Client: My target is the acyl carrier protein from Streptomyces. The site is a largely helical face where leucines and phenylalanines lie beside glutamates, so a binder has to cover greasy surface without stranding negative charges.

The target: MTDQAVEEFGTESLVGILQELFGFPADVLAPTTTLDELGLDSLALLEMGAFLQERTGVEVGSRLGEISRSAPLDQVARTVAAALAR

My starting nanobody, numbered sequentially like the target: DVQLVESGGGLVQPGGSLRLSCAASGFISDFDIMGWFRQAPGKEREFIGAIQWSGGDAYYADSEQGRFTISRDNSKNTLYLQMNSLRPEDTAVYYCAKKDLSGPGRGRGYWGYYWGQGTLVTVSS

In silico complex, binder last:
């Protein structure tokens, strides 16, 4: 993954993915919203990882599987960005 | 489009084992997810576990660990569910499902799953 992709991935990118994969309205997707509050389980995280791998070529699913479900979206976005940097 | 056909269901005694198969006709992308769900009478459809088709570890529902194992055979386009130590509460129709994650807009929400017709598993003395 290029340095460009890491610098461009943030909470806004993650919100877009959540809307595309799961249909959440934008007004429930704040940086402080948690995965638990959205009802996202291990299947949803697998789907997010597969979606990202298809678009970026980077396997991020294992890092997503390690994130606490109480983590806010801005922390999730930072985790994804860190995985893409490698 | 893909067609999914489950097989291997039947009557089994408590403590027994069964292996379910799900044969897919058509192309499965490396990024697609295939998984198993079940629905007991009068209950909501319940996620069991899934795997990204490219391989790697299966992911299981938080409530279901250790008795069920998901595997696949790419050469046969087939997903498996090995069920051990079966109990009467495992009685359900078991469904294979596939979600397309390749291409724009495909596979969104629950509407993005392709479902098989199901295979009945009955666990009873």
């Amino acid at each position: 993954m290029t340095d460009q992709a890491v610098e461009e991935f943030g909470t806004e990118s993650l919100v877009g993915i959540l809307q595309e994969l799961f249909g959440f309205p934008a007004d429930v997707l704040a940086p402080t919203t948690t995965l638990d509050e959205l009802g996202l389980d291990s299947l949803a995280l697998l789907e997010m990882g597969a979606f990202l791998q298809e678009r970026t070529g980077v396997e991020v699913g294992s890092r997503l599987g390690e994130i606490s479900r109480s983590a806010p979206l801005d922390q999730v976005a930072r985790t994804v960005a860190a995985a893409l940097a490698r | 489009d893909v067609q999914l056909v489950e097989s291997g269901g039947g009557l089994v005694q408590p403590g027994g084992s069964l292996r379910l198969s799900c044969a897919a006709s058509g192309f499965i992308s490396d990024f697609d997810i295939m998984g198993w769900f079940r629905q007991a009478p009068g209950k909501e459809r319940e996620f069991i576990g899934a795997i990204q088709w490219s391989g790697g570890d299966a992911y299981y529902a938080d409530s279901e660990q250790g008795r069920f194992t998901i595997s696949r055979d790419n050469s046969k386009n087939t997903l498996y569910l090995q069920m051990n130590s079966l109990r009467p509460e495992d009685t359900a129709v078991y469904y294979c499902a596939k979600k397309d994650l390749s291409g724009p807009g495909r596979g969104r929400g629950y509407w993005g799953y392709y479902w098989g017709q199901g295979t009945l598993v009955t666990v009873s003395s």

Consultant: Every structure and outcome here is predicted rather than measured. At the start, the binder's framework residues F37 and F47 rest on target L43, and its D62 pairs with target R69. From CDR3, K99 forms a salt bridge with target E47. Each mutant of the binder is built on, and compared with, the baseline, meaning the best design so far.

Client: In CDR3, G103 makes a backbone hydrogen bond to target R55, and Y113 hydrogen-bonds to target E47. Does G103->P with Y113->S strengthen binding?

Consultant: No, predicted binding gets weaker, and no reliable complex emerges. Proline restricts the backbone and serine has much less reach than tyrosine, so either could be responsible.

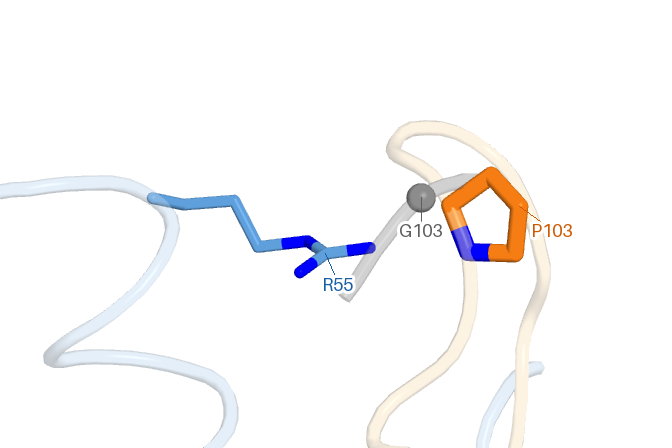
G103->P near target R55, overlaid on the baseline pose, with the old residue gray, the new orange and the target blue. Only one of the repeated predictions is pictured each time, with dashes for its possible hydrogen bonds; the text counts only contacts that most of the models share.

Client: F31 in CDR1 lies against target Q53 and E54. Does F31->N hurt binding?

Consultant: No, modelled binding is essentially unchanged, and the baseline stays. Asparagine touches and hydrogen-bonds to target E54 but leaves Q53, perhaps an even trade.

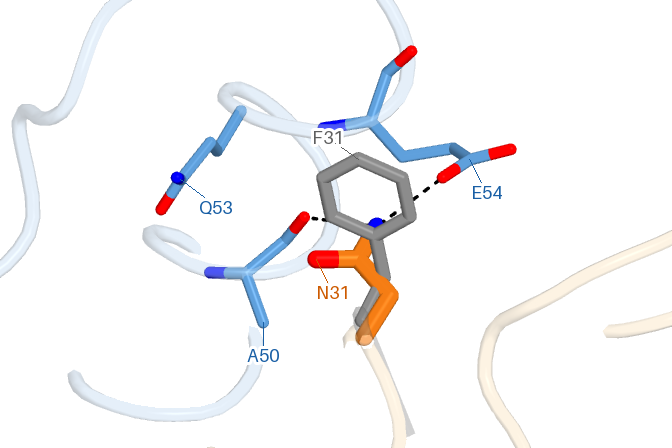
F31->N beside target A50, Q53 and E54.

Client: If we swap that same ring out with F31->R, does the binder hold on any differently?

Consultant: Yes, it is predicted to lose hold, and its placement becomes uncertain. A positive charge looks suited to target E54, but arginine may be too long for this spot.

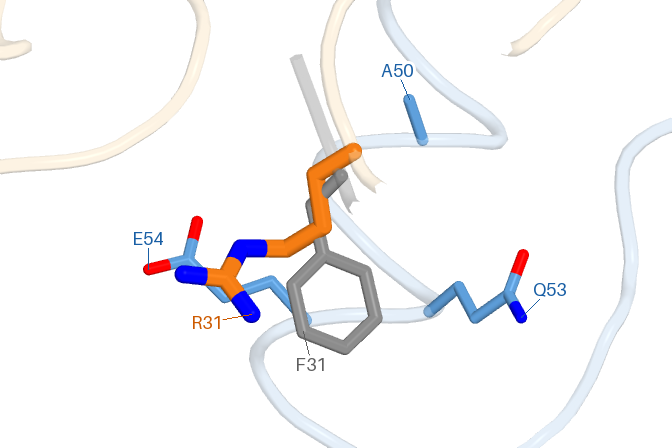
F31->R beside target A50, Q53 and E54.

Client: I33 in CDR1 nestles against target L46, E47 and A50. Which direction does affinity move with I33->T?

Consultant: Downward, in the prediction, with no dependable pose. Threonine is smaller and more polar, so it probably covers the target's leucine and alanine less well.

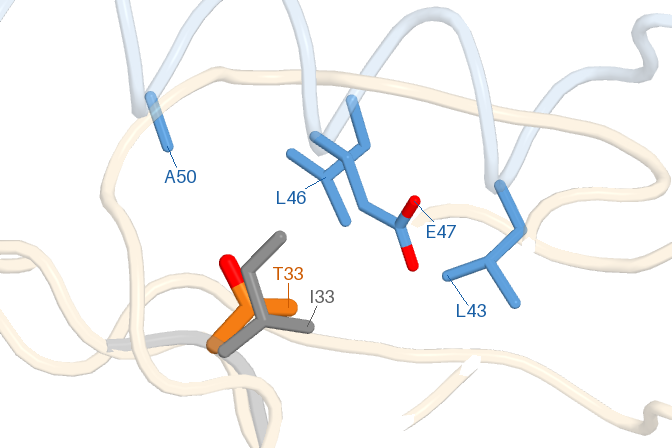
I33->T overlaid on the baseline pose, with target L43, L46, E47 and A50.

Client: Back to Y113 and its hydrogen bond to target E47. Does Y113->D strengthen binding?

Consultant: No, computed binding weakens, and the binder finds no clear position. Aspartate cannot donate that bond and probably repels the glutamate.

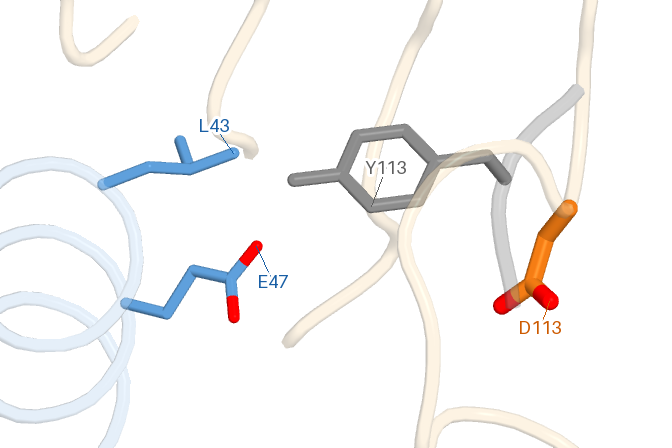
Y113->D overlaid on the baseline pose, with target L43 and E47.

Client: Does replacing that tyrosine with something uncharged, Y113->M, hurt binding?

Consultant: Yes, it is expected to hurt, and the pose is again unresolved. Greasy bulk alone seems a poor substitute for a ring that presents a hydroxyl to target E47.

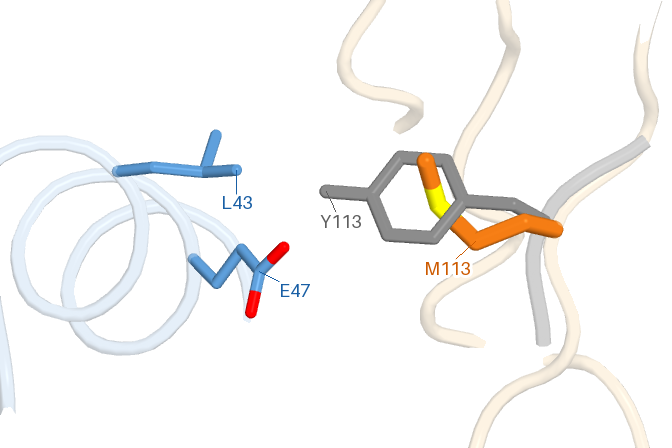
Y113->M overlaid on the baseline pose, with target L43 and E47.

Client: If we swap in F31->T, where the ring meets target Q53 and E54, does the hold change?

Consultant: Yes, the modelled hold is better, and this becomes the baseline. Threonine keeps both contacts and adds a hydrogen bond to target E54, while binder L101 gains contact with target F51. A compact side chain that bonds without giving up target Q53 may be what distinguishes it from asparagine.

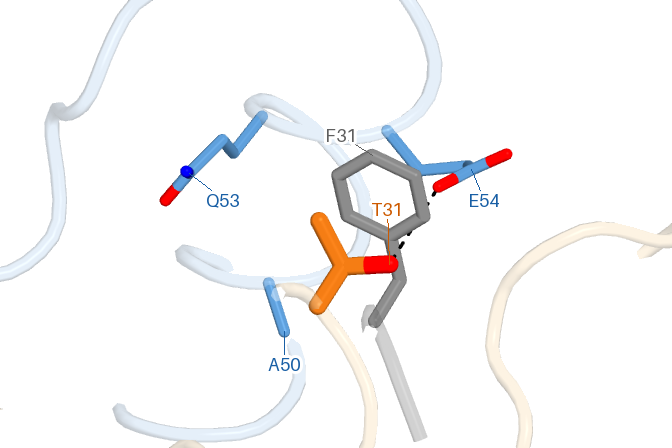
F31->T beside target A50, Q53 and E54.

Client: Y113 still bonds to target E47. Which way does affinity move with Y113->R?

Consultant: Sharply downward, by prediction, leaving no trustworthy pose. An opposite charge is apparently not enough. Binder K99 already pairs with that glutamate, so a second cation may crowd it while sacrificing the ring's fit.

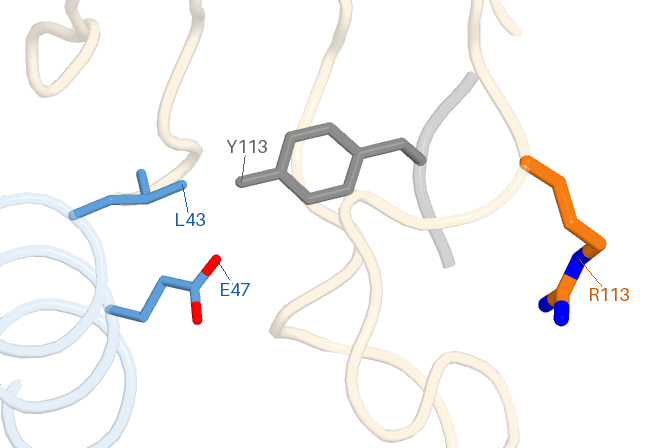
Y113->R overlaid on the baseline pose, with target L43 and E47.

Client: Does I33->W strengthen binding where isoleucine meets target L46, E47 and A50?

Consultant: No, predicted binding gets much weaker, with no convincing arrangement of the pair. Tryptophan is probably too bulky. Taken with threonine, this suggests a snug space for a medium-sized hydrophobic residue.

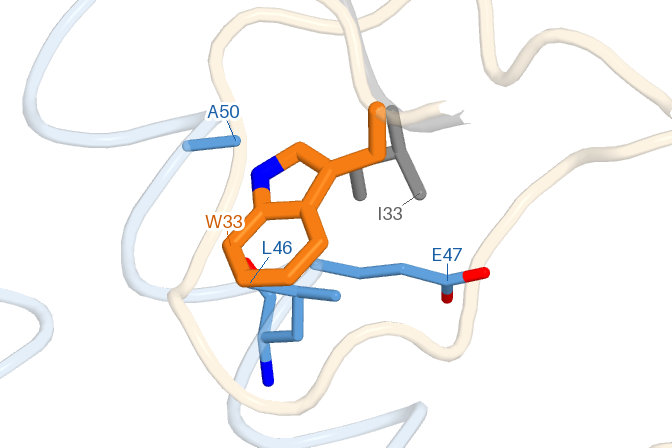
I33->W overlaid on the baseline pose, with target L46, E47 and A50.

Client: S102 in CDR3 sits against target E54. Does S102->Q hurt binding?

Consultant: Yes, computed binding suffers badly, and the binder cannot be placed reliably. The contacts don't explain so large a loss from another neutral, polar residue.

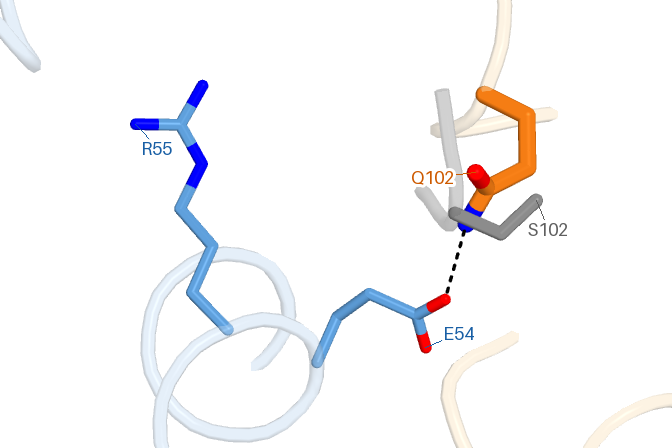
S102->Q near target E54 and R55.

Client: S29 in CDR1 grazes target E54, and R106 in CDR3 brushes target E20 and L21. With S29->R and R106->K, does the binder hold on differently?

Consultant: Yes, it is expected to lose hold, and no firm pose appears. Such faint contacts offer little explanation, and neither mutation can be blamed alone.

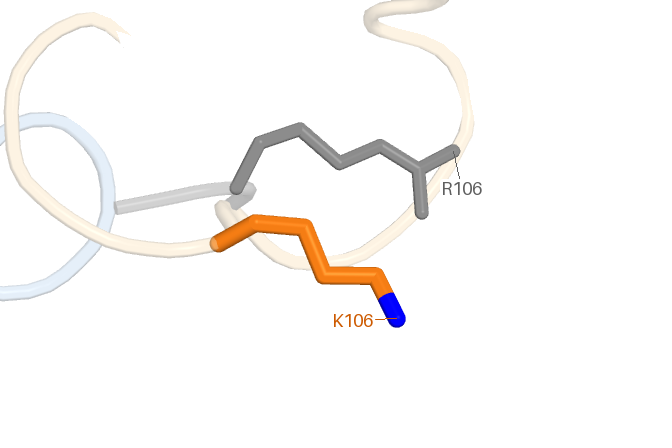
R106->K, with no target residue close enough to draw.

Client: P104 in CDR3 only just reaches target E20. Where does affinity go with P104->L?

Consultant: Predicted affinity goes down, and the complex is poorly defined. Proline may matter more for shaping the loop than for touching the target.

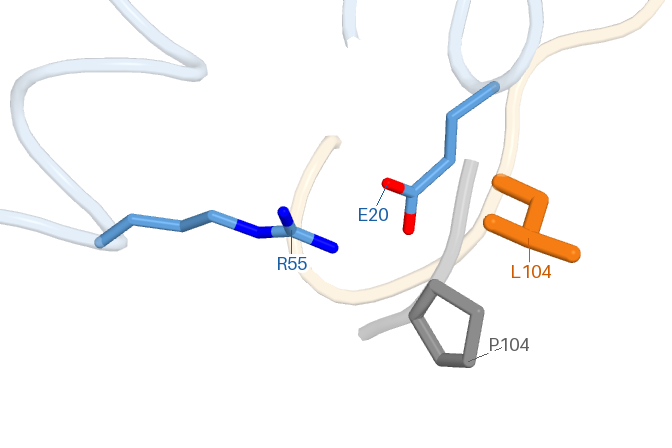
P104->L near target E20 and R55.

Client: Returning to the serine against target E54, does S102->R strengthen binding?

Consultant: Yes, it strengthens modelled binding and joins the baseline. Arginine still lies against target E54, and binder Y113 gains packing against target E47. No salt bridge appears, but general attraction to this acidic patch could explain why arginine helps where neutral glutamine does not.

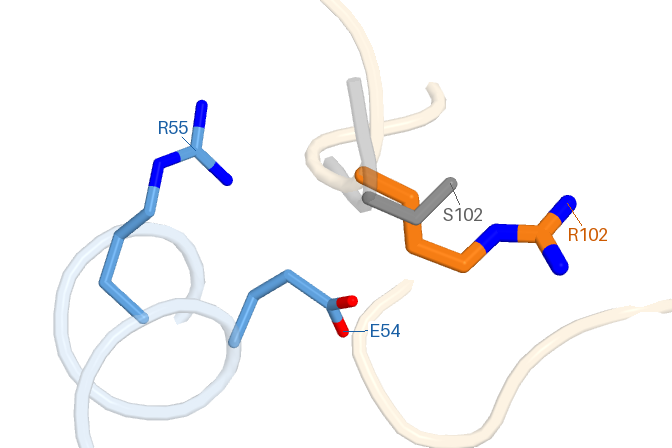
S102->R near target E54 and R55.

Client: G107 in CDR3 shares a backbone-to-backbone hydrogen bond with target L21. Does G107->F hurt binding?

Consultant: Yes, it hurts in the prediction. Phenylalanine merely skims target L21 and the bond is gone. Binder R108 also loses target F24, and binder Y113 loses target L43. Glycine probably lets the loop approach closely enough to seat its neighbours.

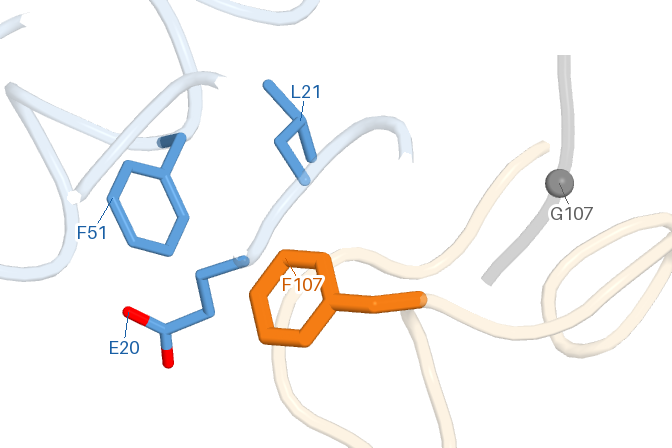
G107->F with target E20, L21 and F51, the old binder overlaid on the new pose.

Client: D57 in CDR2 has no lasting target contact. L101 in CDR3 touches target A50 and F51, with a backbone hydrogen bond to target R55. If we swap in D57->L and L101->I, does the hold change?

Consultant: Yes, the computed hold improves, and both are carried forward. I101 loses that bond but contacts target E47, A50 and F51, and binder Y110 now meets target L43. Binder L57 still has no steady partner. Isoleucine's branching may fit the helix better, though the two mutations' effects can't be separated.

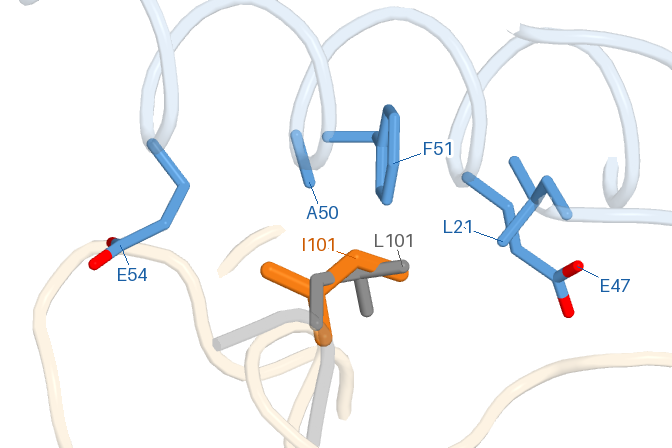
L101->I among target L21, E47, A50, F51 and E54.

Client: Q52 in CDR2 touches target A50 and hydrogen-bonds to target Q53, while R108 in CDR3 lies on target F22 and F24. Which direction does affinity move with Q52->L and R108->V?

Consultant: Predicted affinity stays about level, so neither is kept. Both new side chains preserve the packing, and binder Y59 gains contact with target G61. The bond to target Q53 disappears, so it may be dispensable or compensated.

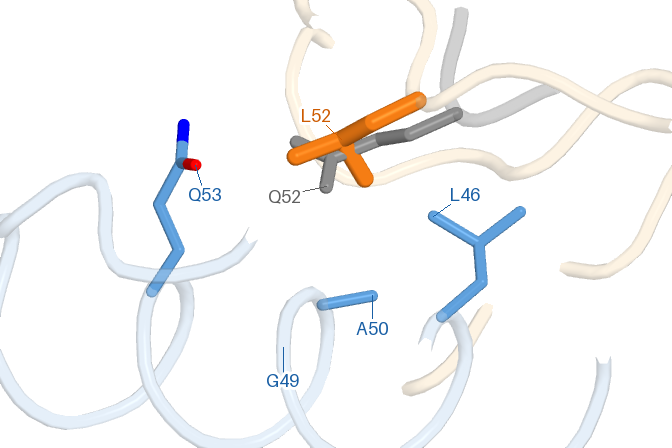
Q52->L beside target L46, G49, A50 and Q53.

Client: R102 rests on target E54, and R108 on those two target phenylalanines. Does R102->S with R108->Y strengthen binding?

Consultant: No, modelled binding weakens. Serine still touches target E54, but tyrosine only grazes target F22. Binder G107 loses its bond to target L21, although binder R106 gains one to the backbone of target E20. Undoing the helpful arginine probably costs something, and tyrosine may also displace the loop.

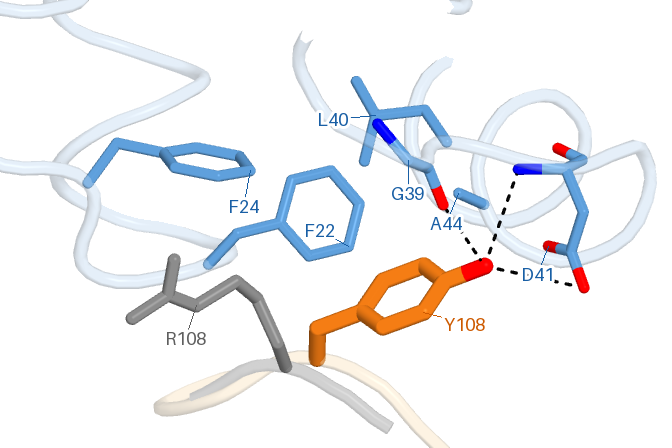
R108->Y with target F22, F24, G39, L40, D41 and A44.

Client: Y59 in CDR2 contacts target S42, L46 and G65 and hydrogen-bonds to the backbone of target G61. Does Y59->Q hurt binding?

Consultant: No, it is predicted to help, and it enters the baseline. Glutamine retains only target L46, so the contacts don't explain the gain. Possibly a slimmer side chain lets the surrounding surfaces settle together.

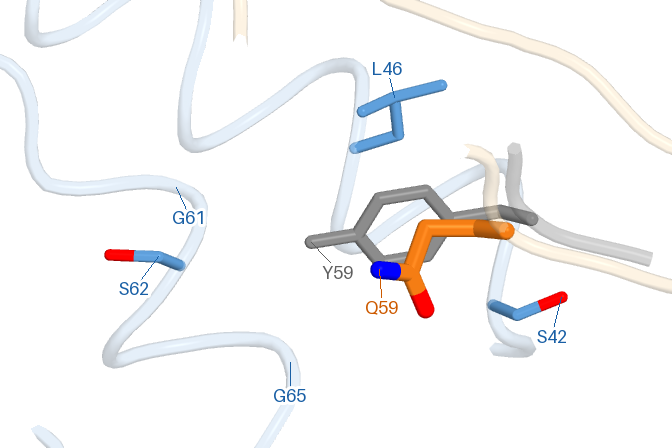
Y59->Q with target S42, L46, G61, S62 and G65.

Client: Y110 in CDR3 leans on target L43. With Y110->H, does the binder hold on any differently?

Consultant: Not really; the expected hold is much as before, and tyrosine stays. Histidine makes no steady contact, but binder I101 reaches target L21, and binder R108 touches target L40 and bonds to the backbone of target L38. Those gains may offset the loss.

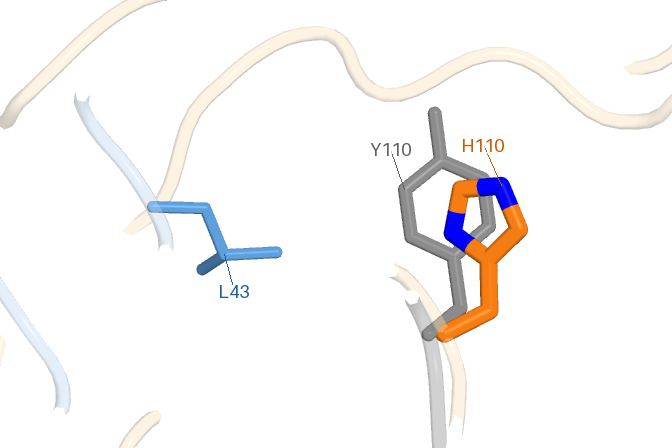
Y110->H near target L43.

Client: Which design comes out best overall?

Consultant: The one carrying F31->T, D57->L, Y59->Q, L101->I and S102->R. It is predicted to bind far better than the start, with moderate confidence in the interface.

Its sequence: DVQLVESGGGLVQPGGSLRLSCAASGFISDTDIMGWFRQAPGKEREFIGAIQWSGGLAQYADSEQGRFTISRDNSKNTLYLQMNSLRPEDTAVYYCAKKDIRGPGRGRGYWGYYWGQGTLVTVSS

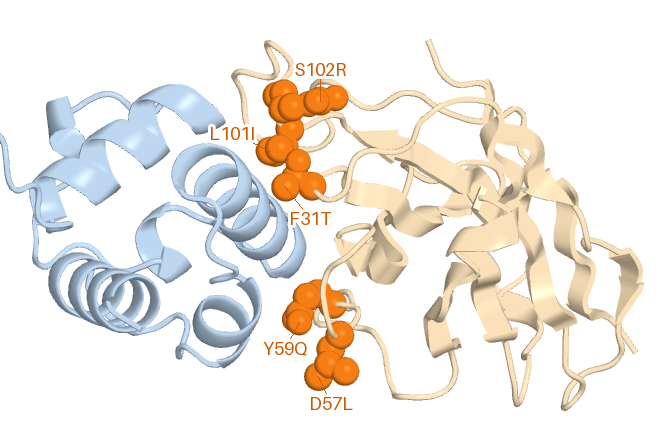
The final complex, with the target pale blue, the binder pale orange and the mutated side chains as orange spheres.

Client: So what does this target want from a binder?

Consultant: The predictions favor closely fitted hydrophobic cover, with polar partners for the glutamates. The binder's F37, F47, Y110 and Y113 gather around target L43, while medium-sized aliphatic residues at binder positions 33 and 101 cover the helix from target L46 to F51. Target E47 takes a salt bridge from binder K99 and a hydrogen bond from binder Y113, where no replacement tried does as well. Near target E54, the favored binder residues are a compact threonine at 31 and arginine at 102.

Around that core, the models favor glutamine over tyrosine at binder position 59, and glycine at 107 to bond with the backbone of target L21. They also retain binder R108 on target F22 and F24, the backbone bond from binder Y60 to target S42, and the salt bridge from binder D62 to target R69.

On the binder, they argue against a small polar or very bulky residue at 33, glutamine at 102, leucine in place of P104 and a ring at 107. They also discourage adding arginine simply because a glutamate is near: it helps predicted binding at 102 but hurts it at 31 and 113.